Interviewer: A phenylalanine on a target loop meets several side chains of our 72-residue minibinder. The target is a BrnT family toxin from Phyllobacterium.

Target sequence: MSKFEWDEEKAKRNLRKHGVAFEILDQFEFDTAIEWIDDRYDYGEERIIATAFAGNKLYRLVYTMRGFAPRAISLREANRKEVDEYVRAKKQNMD

Starting binder: MKKKKLTKEEIAFLTKVRLSPEEPTKEEIKKGIKILREFVESHKNPKTGHQIWKGEERMYFRMYIALLNMAQ

Predicted structure:
């Protein structure tokens, strides 16, 4: 099973900025996540956005692949627009 | 939209590349990207670009991204 990797200094900044520890990724429900390729910018690498529950809260994860290992870039609680988007996507897949 | 199913031969090739201790060659990267692009595109929601990946499908999506990064 591929476990998420991250830079510890980036994890500290993410916790300070968003109040979310990267360790919560152990609870991230990828099987019910919605994911898409982040094409808003040319980051010099491909990045993926995933929205999914970890526990009782919905989160937005940005990650990439380094080799064949997933690497977390940022993690925060989903905002209202992202919650609405998640609900819509789940309804479309149920129908 | 017709979801692509990977053939037995495609699965064997992709498995070899993913599990090999050696870095993929340029030819392996190109071939893997071609196979996985078709797979990923056939699983996207065409209106939103969103995907929900379950089980081994997520591994193939992530492998696609990994190979794209290696190709850069």
């Amino acid at each position: 099973m591929s476990k998420f990797e991250w830079d510890e200094e980036k994890a500290k900044r993410n916790l300070r900025k968003h109040g979310v520890a990267f360790e919560i990724l152990d609870q991230f429900e990828f099987d019910t996540a919605i994911e898409w390729i982040d094409d808003r910018y040319d980051y010099g690498e491909e990045r993926i956005i995933a929205t999914a529950f970890a526990g009782n809260k919905l989160y937005r994860l940005v990650y990439t692949m380094r080799g064949f290992a997933p690497r977390a870039i940022s993690l925060r609680e989903a905002n209202r627009k992202e919650v609405d988007e998640y609900v819509r996507a789940k309804k479309q897949n149920m129908d | 939209m017709k979801k692509k199913k990977l053939t037995k031969e495609e699965i064997a090739f992709l498995t070899k590349v993913r599990l090999s201790p050696e870095e993929p060659t340029k030819e392996e990267i190109k071939k893997g990207i071609k196979i996985l692009r078709e797979f990923v595109e056939s699983h996207k929601n065409p209106k939103t670009g969103h995907q929900i990946w379950k089980g081994e499908e997520r591994m193939y999506f992530r492998m696609y991204i990994a190979l794209l990064n290696m190709a850069q």

How does the binder sit?

Designer: Its third helix lies against that residue, target F68, and reaches target I37, E46, I48 and M65. The preceding binder loop runs along the target strand bearing I34, E35 and W36. All structures and binding effects here are computed, not measured. Each mutant is compared with the reference, the best design so far.

Interviewer: What does L to N at position 19 do?

Designer: The mutant ranks better and becomes the reference. Neither residue, in the binder's first helix, touches the target steadily, so contacts don't explain the gain.

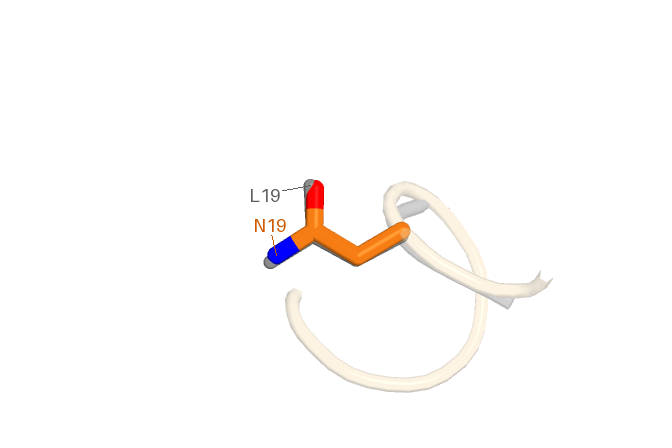
L to N at position 19, with no target residue near enough to draw; close-ups show old side chains gray, new ones orange and target residues blue. Throughout, dashed lines are the polar contacts of just the one model drawn; the description keeps to bonds found in a majority of the models.

Interviewer: And R to Q at position 62, in the third helix?

Designer: It is predicted to bind worse, so arginine stays. Glutamine is shorter and uncharged, yet it also hydrogen bonds to target Y63 and rests against that residue and M65. The contacts leave the cause open.

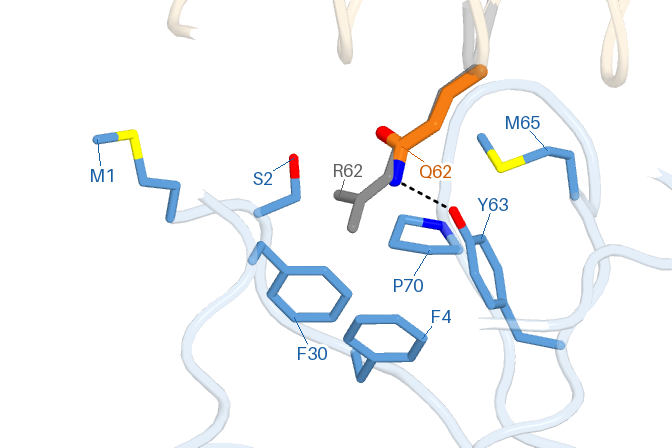
R to Q at position 62, with target residues including F30, Y63 and M65.

Interviewer: Along that helix, I to V at position 65?

Designer: Predicted binding is about the same, and the reference stands. Valine is a carbon smaller but still reaches target I37, E46, I48 and M65, while binder Y64 picks up target I37. This largely hydrophobic patch seems to tolerate the trim.

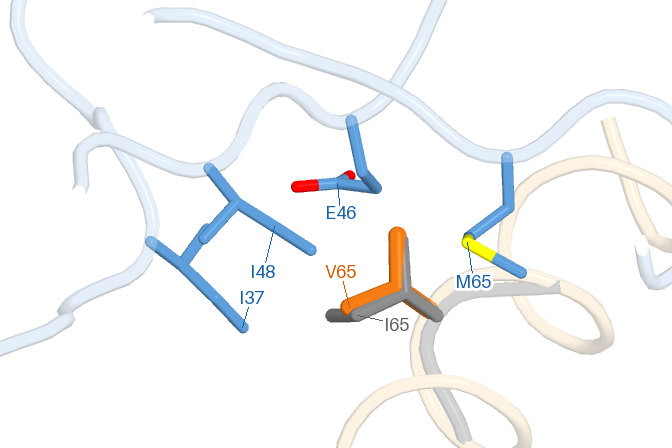
I to V at position 65, with target I37, E46, I48 and M65.

Interviewer: What about R to K at position 58?

Designer: That ranks far worse and is dropped. Arginine, in the third helix, lies against target F30 and forms a salt bridge with D31. Lysine keeps the F30 contact and hydrogen bonds to its backbone, but pairs with target E35 instead. Binder R62 also stops packing against target Y63. Charge alone appears insufficient; arginine's reach and flat, branched tip may suit this site.

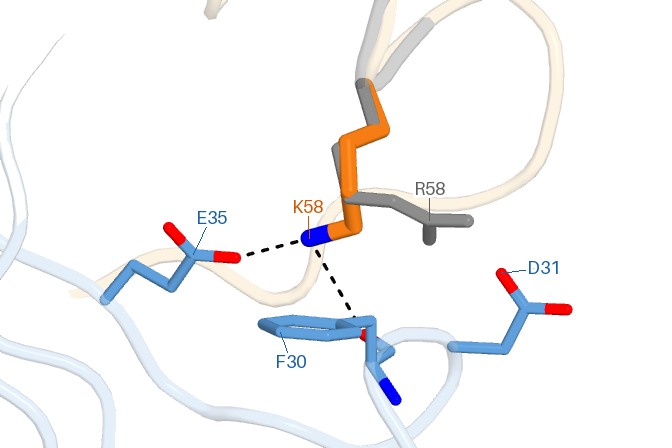
R to K at position 58, with target F30, D31 and E35.

Interviewer: In the loop, K to Q at position 54?

Designer: The ranking hardly moves, so lysine remains. Both residues only graze target D31, which suggests the charge contributes little. Binder I52 gains a contact with target K90, to no evident benefit.

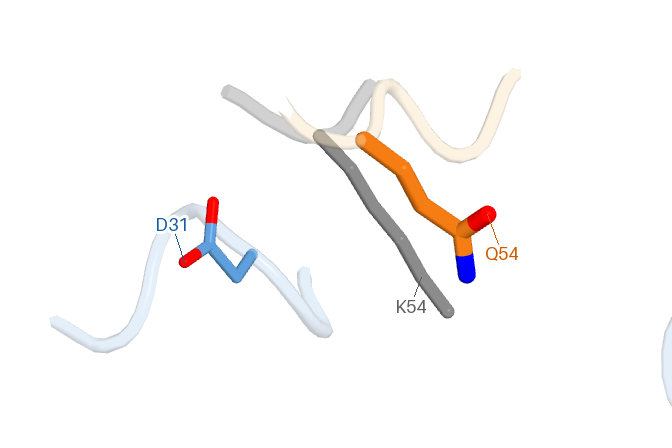
K to Q at position 54, with target D31.

Interviewer: Back in the third helix, L to F at position 68?

Designer: Predicted binding is weaker, and the swap is discarded. Both side chains lean on target E46, but binder N69 stops packing against that glutamate. The bulky ring may disturb its neighbor's fit.

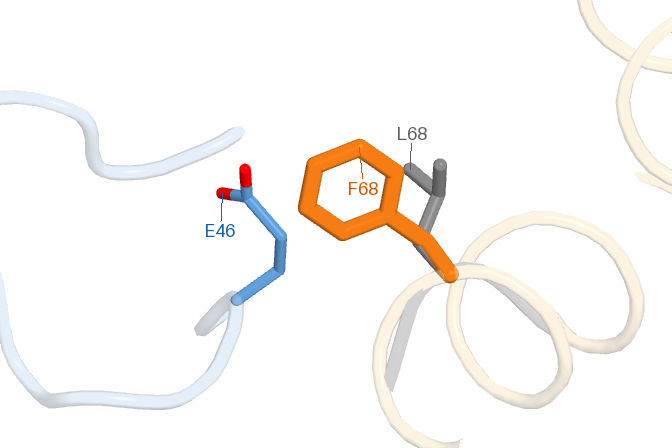
L to F at position 68, with target E46.

Interviewer: And L to R at position 68?

Designer: It ranks about level, so leucine stays. Arginine keeps the contact with target E46 and adds a salt bridge. Elsewhere, binder N45 loses a hydrogen bond to target Q92, and binder R62 its packing on target Y63. Those losses may offset the new charge pair.

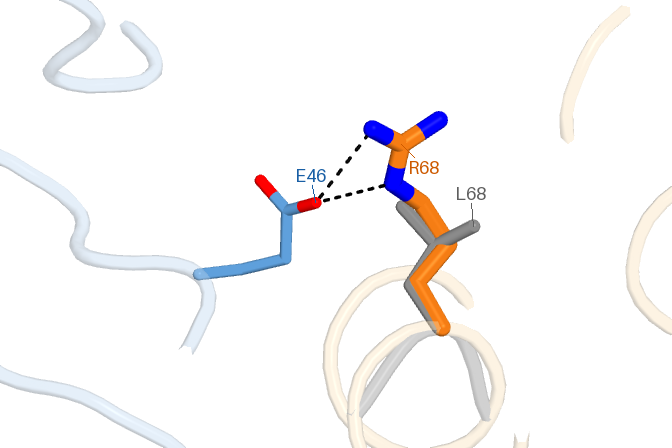
L to R at position 68, with target E46.

Interviewer: Next door, L to N at position 67?

Designer: The prediction is essentially unchanged, as is the reference. Leucine rests on target F68, whereas the polar asparagine scarcely reaches it. Binder M70 loses target G67, and binder I52 gains target T32 and K90. Leucine's contact with the ring looks dispensable.

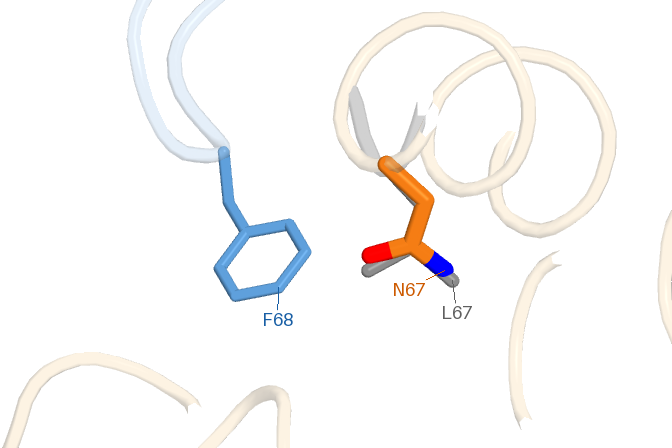
L to N at position 67, with target F68.

Interviewer: How does M to I at position 63 fare?

Designer: It is predicted to bind better and is carried forward. Both residues touch target F68 from the third helix, and binder R18 now joins them. Meanwhile binder R62 lets go of target Y63, and binder I65 of target E46. The stiffer, branched isoleucine may seat the ring more snugly, though that is an inference.

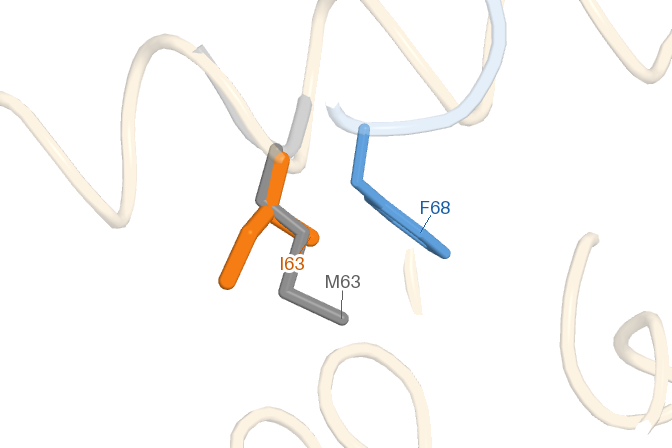
M to I at position 63, with target F68.

Interviewer: In the loop, Q to M at position 51?

Designer: Predicted binding is stronger, making this the new reference. The backbone hydrogen bond with target E35 survives, and methionine adds packing against target W36. A flexible, nonpolar side chain suits a tryptophan ring, which plausibly explains the gain. Binder I65 also trades target I37 for E46.

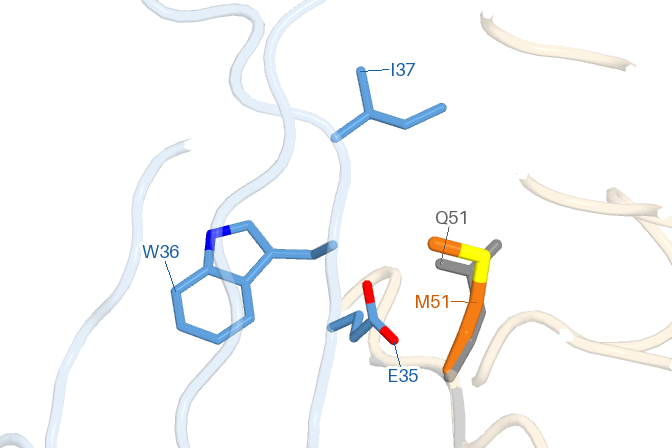
Q to M at position 51, with target E35, W36 and I37.

Interviewer: Beside it, I to L at position 52?

Designer: The two rank alike, and isoleucine is retained. Each contacts target I34 and N93, so either hydrophobic shape seems to fit.

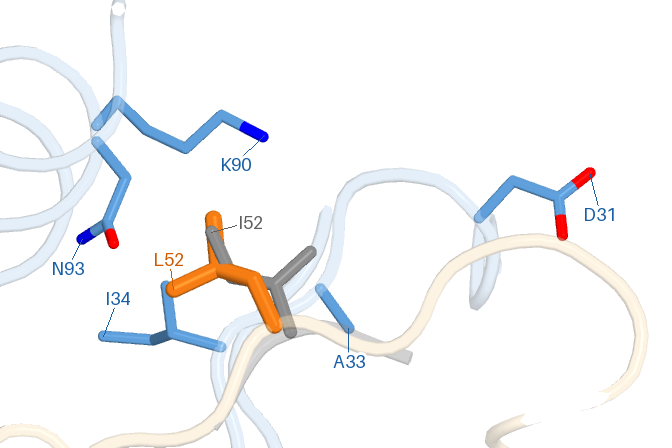
I to L at position 52, with target residues including I34, K90 and N93.

Interviewer: What happens with L to V at position 67?

Designer: Predicted binding holds steady, and leucine stays. The shorter valine has no lasting contact with the target, F68 included. As with asparagine, withdrawing from the ring appears to cost little.

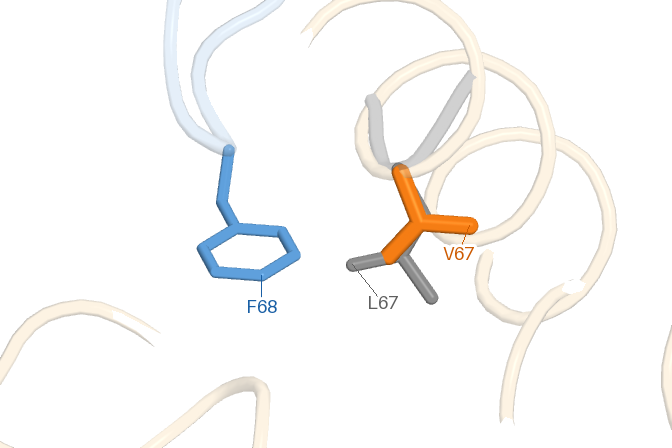
L to V at position 67, with target F68.

Interviewer: In the first helix, R to L at position 18?

Designer: It ranks much the same and isn't adopted. Leucine still touches target F68 but cannot make arginine's hydrogen bond to target S2, and binder I63 slips off the ring. Neither lost contact seems essential in this mutant.

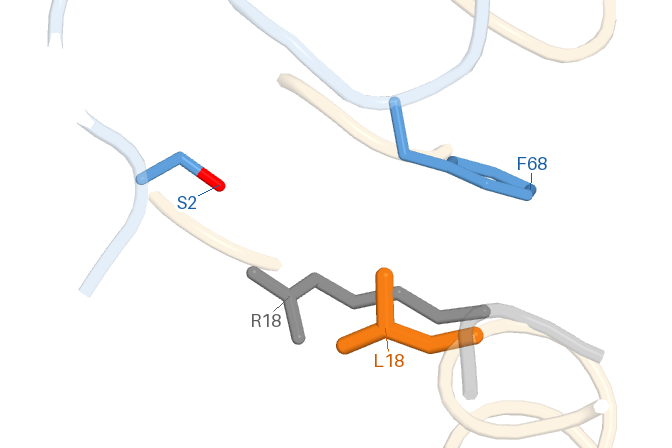
R to L at position 18, with target S2 and F68.

Interviewer: And R to V at position 62?

Designer: There is no real change in rank, so arginine remains. Both contact target M65. Binder R58 exchanges its salt bridge with target D31 for one with E35 and hydrogen bonds to target Y63, while binder W53 leaves E35. Position 62 therefore seems not to need a charge, although glutamine was tested on an earlier reference. Nor can losing the D31 bridge readily explain the lysine result at 58 by itself.

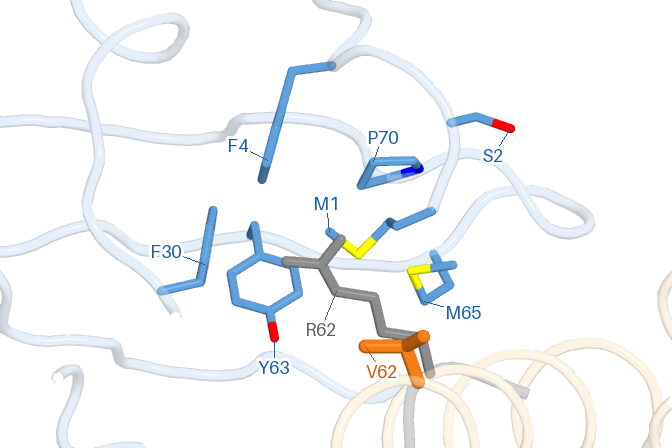
R to V at position 62, with target residues including F30, Y63 and M65.

Interviewer: In the loop, G to A at position 49?

Designer: The mutant is predicted to bind about as well, and glycine is kept. With or without the methyl group, this position only brushes target E35 and W36. Binder T48 gains a backbone hydrogen bond to target W36, and binder H50 shifts from target E85 to A89, without apparent advantage.

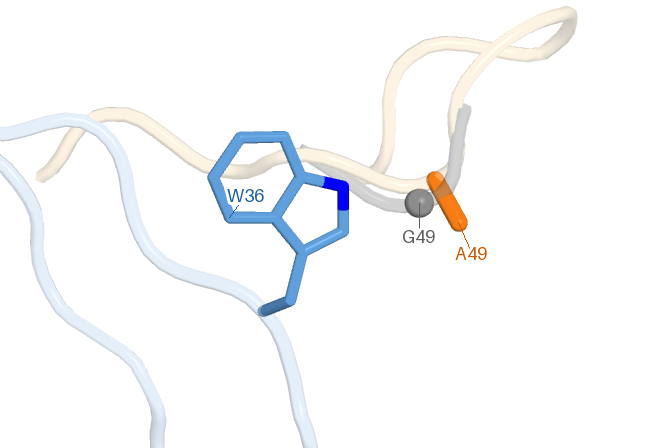
G to A at position 49, with target W36.

Interviewer: What of I to L at position 65?

Designer: It ties with the reference, which stays. Leucine holds target I48 and M65 but misses E46. Together with valine, this suggests that hydrophobic contact matters more here than exact branching.

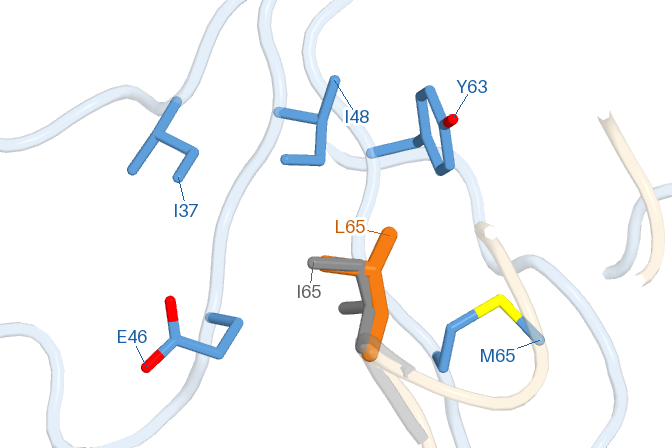
I to L at position 65, with target residues including E46, I48 and M65.

Interviewer: One along, A to K at position 66?

Designer: This one ranks worse and is set aside. Alanine tucks against target M65 and F68. Lysine leaves M65 and lies along target R66, G67 and F68, while binder P24, I63 and L67 all lose the ring. The long side chain probably crowds them out, and its charge may be unwelcome beside an arginine.

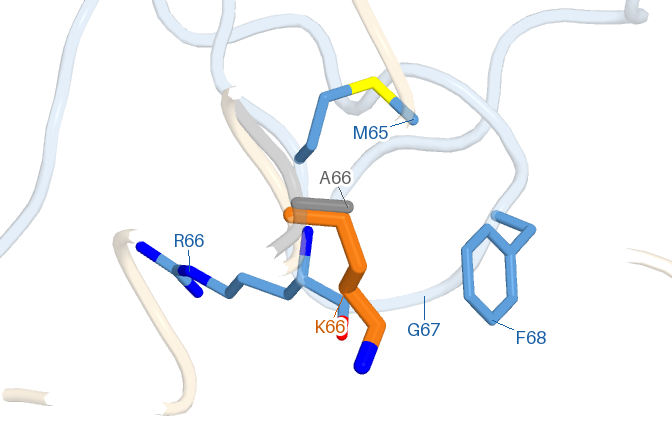
A to K at position 66, with target M65, R66, G67 and F68.

Interviewer: And L to F at position 67?

Designer: Predicted binding is comparable, so leucine stays. Phenylalanine also meets target F68, and binder W53 loses target E35. Pairing two aromatic rings brings no evident reward.

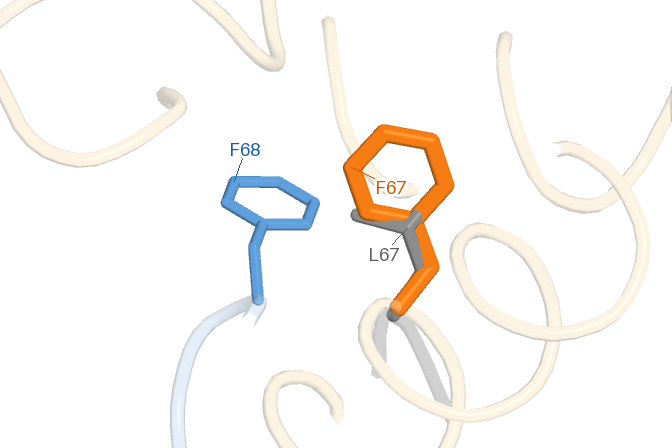
L to F at position 67, with target F68.

Interviewer: Which design comes out best overall?

Designer: The one combining L to N at position 19, M to I at position 63 and Q to M at position 51. It ranks far better than the start, and its interface is predicted with confidence.

Final binder: MKKKKLTKEEIAFLTKVRNSPEEPTKEEIKKGIKILREFVESHKNPKTGHMIWKGEERMYFRIYIALLNMAQ

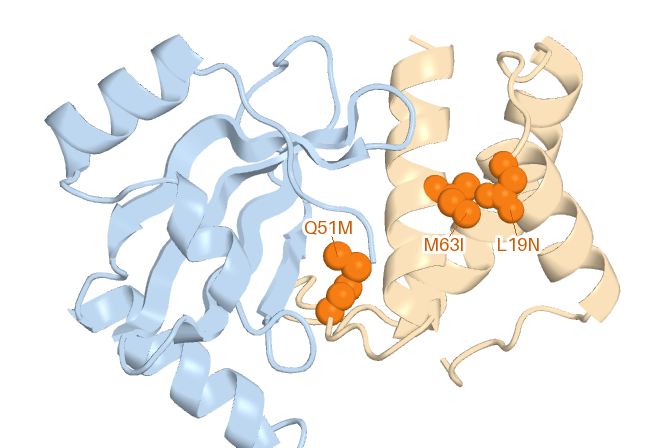
The whole final complex, with the target pale blue, the binder pale orange and the changed side chains as orange spheres.

Interviewer: So what does this target want from a binder?

Designer: The predictions favor mostly nonpolar packing around target F68, with binder isoleucine at 63 and a small alanine at 66; position 67 is forgiving. They favor an aliphatic residue at binder 65 against target I48 and M65, and arginine at binder 58 by target F30 and D31. In the loop, they favor methionine at 51, covering target W36 while its backbone pairs with E35, and isoleucine or leucine at 52 against target I34. Asparagine is preferred to leucine at 19, for unclear reasons. Binder H50, N69 and Q72 also contact the target, but no swap tests them. The predictions argue against lysine at binder 66 and especially 58, phenylalanine at 68 and glutamine at 62.